Engineer: The target is a YlbF family regulator from Bacillota: MSVSVYSKAKELAAELSKSKELNNVREAEARMLQDLEARSIIDSFQKKQQAMHMLQSQGQILTEGQKKEVEELEKQMVENPLIFDFFQAQQDFERVLERINRIIGESIGPGPQCNCESECGEGSCGCNGCQ

The starting design is an 84-residue minibinder: MFRFALARLFFRRNGISDEDYIIFELLTEGLRGIYRDADDDDDDDDDVEALIRAFLSLLSEFLSSNMDDDDDVPFLFYLALSSQ

The predicted pose of the binder on its target:
Amino acid sequence: MSVSVYSKAKELAAELSKSKELNNVREAEARMLQDLEARSIIDSFQKKQQAMHMLQSQGQILTEGQKKEVEELEKQMVENPLIFDFFQAQQDFERVLERINRIIGESIGPGPQCNCESECGEGSCGCNGCQ
Amino acid sequence: MFRFALARLFFRRNGISDEDYIIFELLTEGLRGIYRDADDDDDDDDDVEALIRAFLSLLSEFLSSNMDDDDDVPFLFYLALSSQ
């Protein structure tokens, strides 16, 4: 059971894969990729990002011209409604993931060092387990 | 913001399941949370550094298990770290 943390992670991913938020991503993605203009803009951006990663991994600094080309592609993506809808759906899904990470982070925190938070009501605090 | 779209599209093009994509994104969100908390304190970083190492180890193991080609692992780390 405790050996199954990875198995539980896979179960969580399966539920997230069925979520409304990821389905919205899939639908927006399909509409975007079927449109020739949107697909062309996205393909250009991906190609540019891969080229920039290659340069940065070699220790090179991007030129002002390269930065301006990326900014222009980003503007085209925001102005394209199909690409914008895809980014919005992706952002909504990321909010779900952030909430899940908060839940996990609360469980992983420093541990049960003190139980005052739930047992210290509005009256007096009787917390004796804290070190 | 656009880097999450790149990770999604990269995983789609490489035939990676949506479940594995989700696991990648959960690990990435975990790392971002840890780095956000670590910016405030350089003197008392032993616990934070151990947590970062644990998450990086999990991400590395995940990518190695799901990528037959180790050449893709550095690019996926790049996407994870640049996704803010």

How does it sit?

Analyst: Binder helix 1 lies against target Phe45, Phe86 and Phe87, helix 2 runs past target Ala13, Leu16 and Leu97, and helix 4 reaches target His53. Structures and effects alike are computed predictions, not measurements.

Engineer: The first round makes Phe2Ala and Gly30Glu. Phe2 nestles among target Phe45, Met77, Val78 and Phe87, while Gly30 grazes target Asn101.

Analyst: The pair is expected to reduce affinity, and no reliable binding arrangement emerges. Alanine may leave a hydrophobic gap, or glutamate may crowd the target.

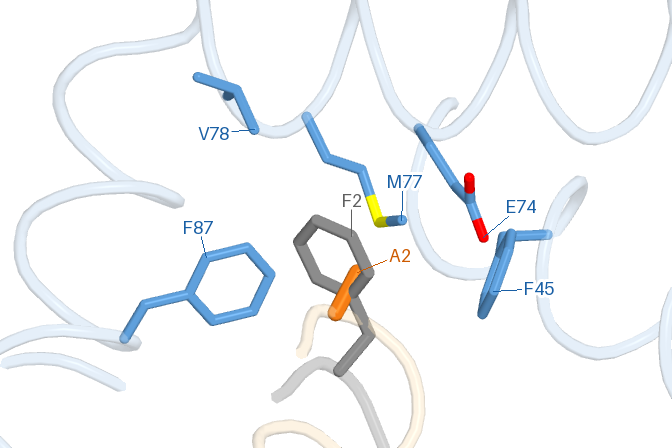
Phe2Ala beside target Phe45, Met77 and Phe87, with the old side chain gray, the new one orange and target residues blue. Throughout, dashed lines are the polar contacts of just the one model drawn; the discussion ignores those that don't recur across predictions.

Engineer: What about Ser60Arg, in helix 3, where serine has no lasting target contact?

Analyst: Expected affinity is essentially unchanged. Arginine also stays off the interface, so we keep the starting design.

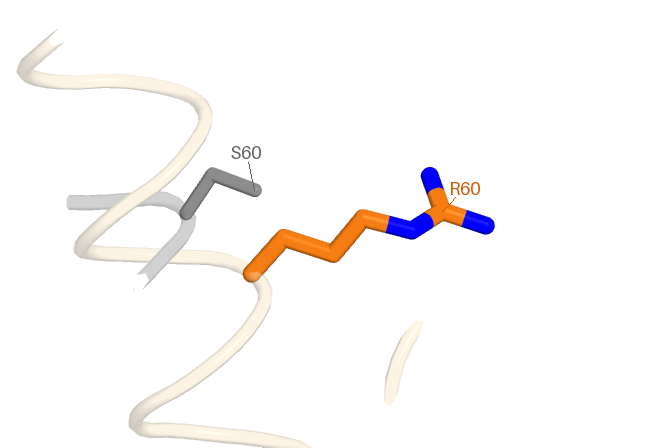
Ser60Arg, with no target residue near enough to draw.

Engineer: Next come Phe2Arg, Arg8Phe, Glu29Gln and Pro74Ser. Phe2 has its hydrophobic neighbors, and Arg8 pairs with target Glu29 but sits near target Arg26. Binder Glu29 is close to target Glu98, and Pro74 brushes target His53.

Analyst: Together they are expected to enhance affinity, giving us the current lead. Phe8 meets target Val25, Glu29 and Phe86. Gln29 hydrogen-bonds to target Asn101 and the Glu98 backbone, and Ser74 to target His53. Removing like-charge repulsion plausibly helps. Arg2 makes little contact, so phenylalanine there appears dispensable.

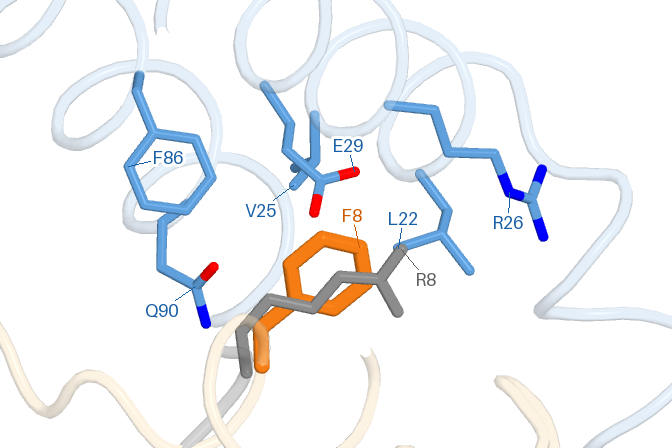
Arg8Phe among target Val25, Arg26, Glu29 and Phe86.

Engineer: And Arg13Lys? The arginine hydrogen-bonds to target Gln46.

Analyst: Little change in affinity is expected, and the current lead stays. Lysine holds no persistent contact, suggesting that bond contributes little.

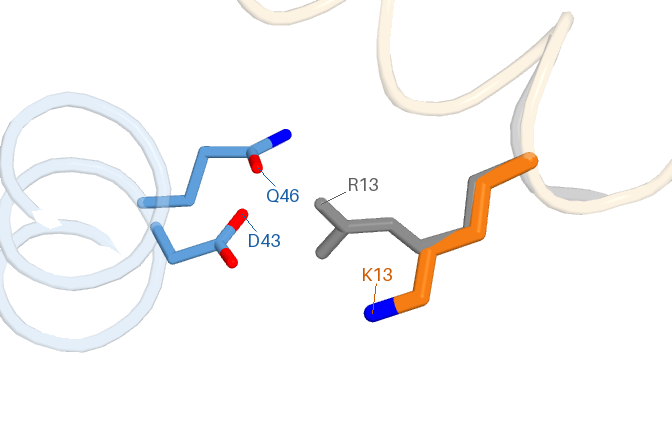
Arg13Lys near target Asp43 and Gln46.

Engineer: Take Asp18Leu with Ile23Leu. Asp18 forms a salt bridge with target Arg26, and Ile23 touches target Lys10 and Ala13.

Analyst: These are expected to reduce affinity, so we drop them. The binder's placement becomes uncertain. Losing the charge pair is a likely cause, though leucine's different branching at 23 could matter.

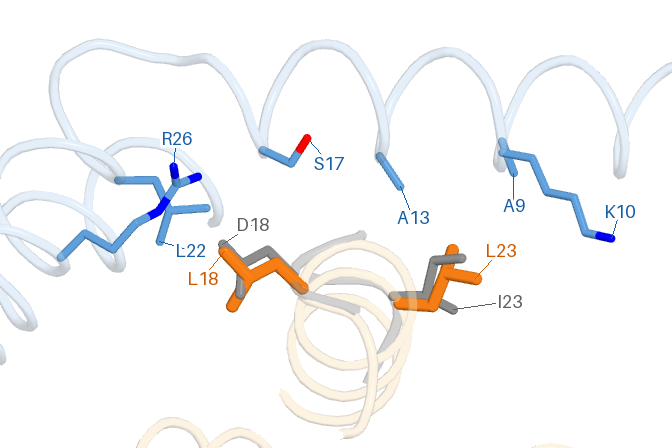
Ile23Leu and Asp18Leu near target Lys10, Ala13 and Arg26.

Engineer: How about Arg3Gln, Phe10Tyr, Leu26Phe and Phe75Gln? Arg3 is off the interface, and Phe10 skims target Gln46 and Gln50. Leu26 contacts target Leu97, Ile100 and Asn101, and Phe75 covers target Gln49, Gln50 and His53.

Analyst: Predicted affinity stays about level, and none is kept. Phe26 additionally reaches target Leu16, while Gln75 retains only target Gln50. Gains and losses may cancel.

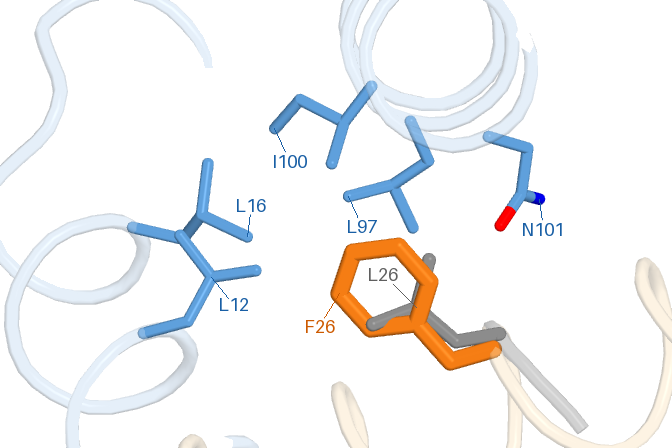
Leu26Phe among target Leu16, Leu97, Ile100 and Asn101.

Engineer: This round has Met1Ser, Phe4Gln, Glu19Pro and Asp40Ala. Met1 grazes target Glu74, Phe4 touches target Phe87, Glu19 lies against target Ala13, Ala14 and Ser17, and Asp40 has no regular partner.

Analyst: The set is expected to reduce affinity sharply and is discarded. No dependable complex is predicted. Proline is the main suspect, since it lacks a backbone amide hydrogen and could distort helix 2 where it meets the target.

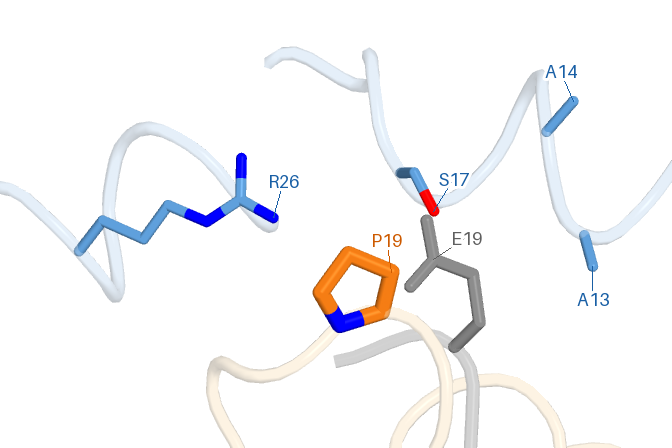
Glu19Pro beside target Ala13, Ala14 and Ser17.

Engineer: What does Phe75Tyr do alone? That ring rests on target Gln49, Gln50 and His53.

Analyst: It is expected to enhance affinity and joins the current lead. Tyrosine hydrogen-bonds to target Gln46 and Gln49, and binder Arg2 gains a salt bridge with target Glu74. A ring with a polar tip seems suited to this glutamine-rich surface.

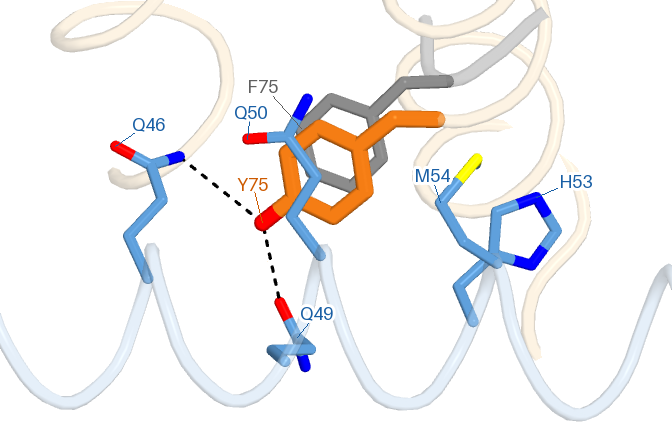
Phe75Tyr near target Gln46, Gln49, Gln50 and His53.

Engineer: And Gly30Asn, where glycine just reaches target Asn101?

Analyst: That is expected to reduce affinity, so glycine stays. Asparagine adds no real contact, while binder Arg2 loses its salt bridge and binder Glu25 its hydrogen bond to target Gln90. Given the earlier glutamate result, a side chain here may disturb the fit.

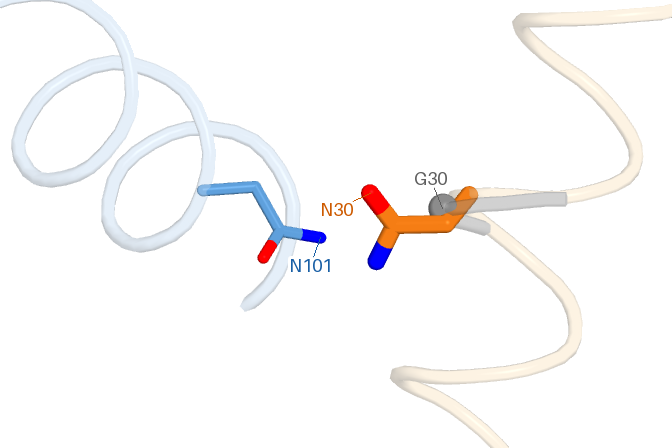
Gly30Asn beside target Asn101.

Engineer: Consider Met1Phe, Glu25Asp and Tyr78His. The Met1 backbone hydrogen-bonds to target Glu94. Glu25 bonds to target Gln90 and lies near Glu94 and Leu97, while Tyr78 touches target Gln49 and His53.

Analyst: We set them aside, as they are expected to reduce affinity. Phe1 finds target Phe87 but loses the backbone bond, and His78 keeps only target His53. The shorter Asp25 misses target Gln90 yet remains near the negative Glu94. Any of these could contribute.

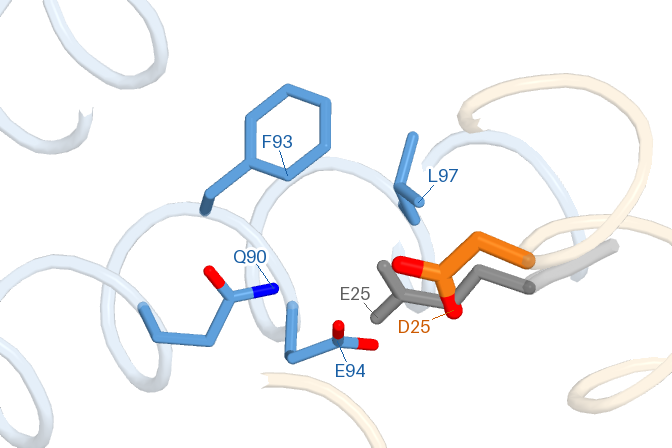
Glu25Asp near target Gln90, Glu94 and Leu97.

Engineer: Now Met1Ser and Phe4Gln come with Ser74Glu. Met1 has that backbone bond, Phe4 contacts target Gln90 and Glu94, and Ser74 hydrogen-bonds to target His53.

Analyst: This combination is expected to enhance affinity and becomes the current lead. Ser1 keeps the bond, Gln4 touches target Glu94, and binder Glu74 only skims target His53, Met54 and Ser57. The contacts don't explain the gain, but it strengthens the suspicion of proline in round seven.

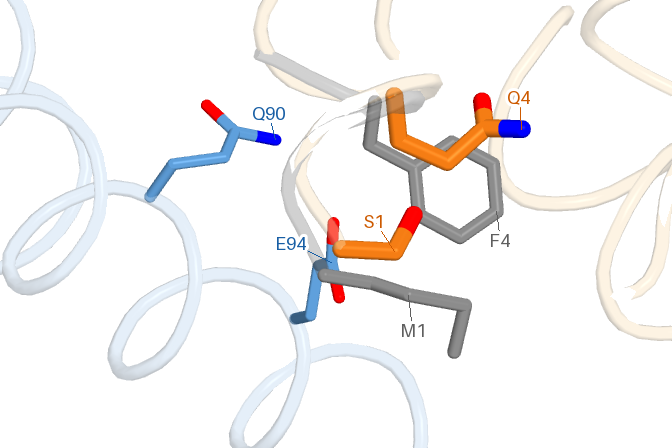
Phe4Gln and Met1Ser near target Gln90 and Glu94.

Engineer: What of Gly33His, in helix 2, where glycine stays clear of the target?

Analyst: No appreciable shift in affinity is expected. Histidine finds no partner either and isn't kept.

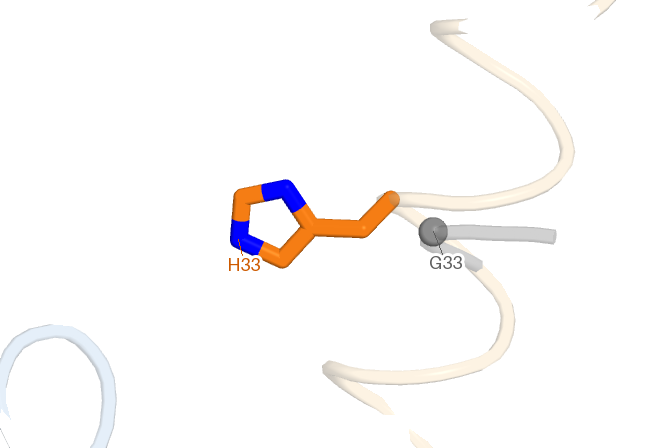
Gly33His, with no target residue within drawing range.

Engineer: Then Leu26Ala with Tyr75Arg. Leu26 leans on target Leu97, and Tyr75 touches target Gln46 and Gln50 while bonding to Gln49.

Analyst: They are expected to reduce affinity greatly, so the current lead stands. The binder shifts, and its Leu6 loses target Gln46. Arg75 still bonds to target Gln49, but Ala26 scarcely reaches target Leu97. Lost hydrophobic bulk at 26 is a plausible cause, though arginine may share responsibility.

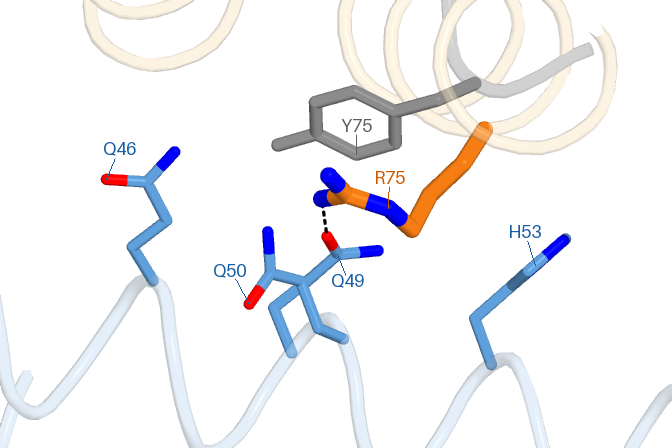
Tyr75Arg near target Gln46, Gln49, Gln50 and His53.

Engineer: How do Gln4Arg, Ile16Val and Glu74Ser fare? Gln4 touches target Glu94, Ile16 is in a loop off the interface, and binder Glu74 brushes target His53, Met54 and Ser57.

Analyst: The trio is expected to reduce affinity and isn't adopted. Yet Arg4 reaches target Gln90 as well as Glu94, and Ser74 regains its bonds to target His53. The contacts offer no clear reason.

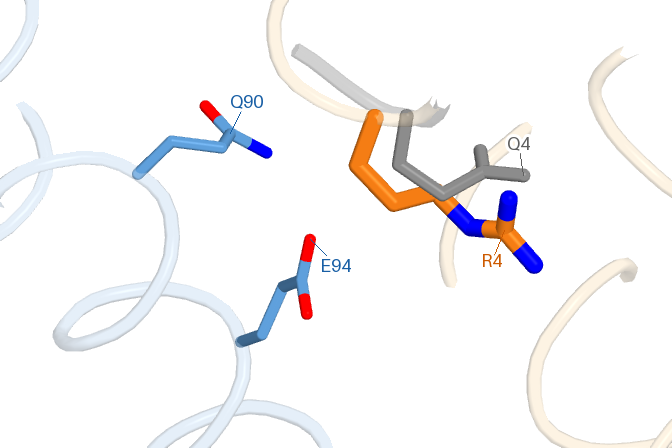
Gln4Arg beside target Gln90 and Glu94.

Engineer: And Ala5Val with Ile34Leu? Ala5 sits against target Phe86, Phe87 and Gln90, while Ile34 has no stable target contact.

Analyst: Those are expected to enhance affinity, and both enter the current lead. Val5 keeps the same neighbors and may fill the space beside the rings better. Leu34 remains off the interface, though an indirect contribution is possible.

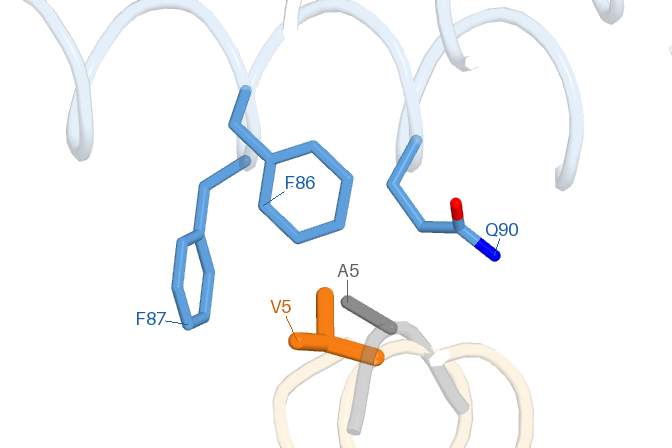
Ala5Val against target Phe86, Phe87 and Gln90.

Engineer: What about Arg2Tyr, Gln4Tyr, Phe10Val and Arg12Gln? Arg2 touches target Phe45 and pairs with target Glu74, Gln4 meets target Glu94, and Phe10 meets target Gln50. Arg12 pairs with target Glu29, near target Arg26.

Analyst: These edits are expected to reduce affinity substantially. The tyrosines reach further, to target Met77, Phe87 and Gln90, but both salt bridges vanish, Val10 leaves target Gln50, and binder Ser1 loses its backbone bond. Added aromatic contact apparently cannot compensate.

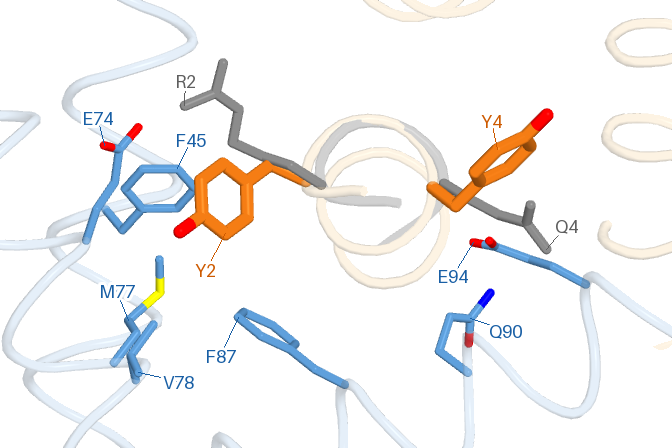
Arg2Tyr and Gln4Tyr near target Phe45, Glu74, Phe87 and Glu94.

Engineer: Which design comes out best overall?

Analyst: The current lead from round fifteen, with a confidently modelled interface and far better predicted affinity than the start: SRRQVLAFLFFRRNGISDEDYIIFELLTQGLRGLYRDADDDDDDDDDVEALIRAFLSLLSEFLSSNMDDDDDVEYLFYLALSSQ

It carries Met1Ser, Phe2Arg, Phe4Gln, Ala5Val, Arg8Phe, Glu29Gln, Ile34Leu, Phe75Tyr and glutamate in place of Pro74.

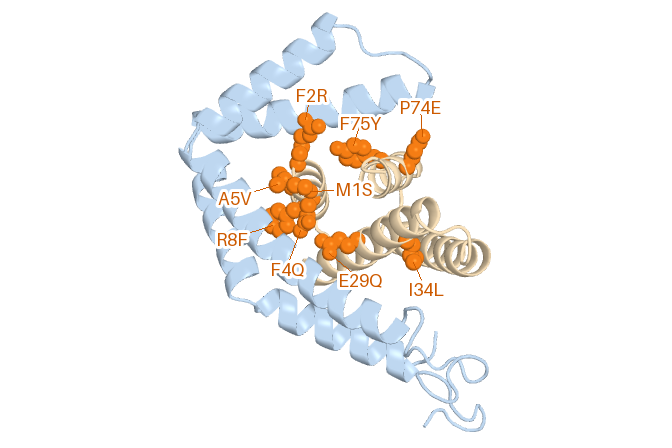
The final complex, with the target pale blue, the binder pale orange and side chains that differ from the start as orange spheres.

Engineer: So what does this target want from a binder?

Analyst: The predictions favor hydrophobic side chains at binder positions 5, 6, 8 and 9 against target Phe45, Phe86 and Phe87, and at 22 and 26 against target Leu16, Phe93 and Leu97. Around them, binder Arg2, Arg12 and Asp18 complement target Glu74, Glu29 and Arg26, and neutral Gln29 suits target Glu98 and Asn101. Tyrosine is favored at binder position 75, although its hydrogen bonds don't persist in the final model.

The predictions argue against replacing binder Gly30 with a larger polar residue. Less certainly, since these edits came in groups, they discourage proline at 19, shortening the side chains at 25 and 26, and trading salt bridges for nonpolar contact.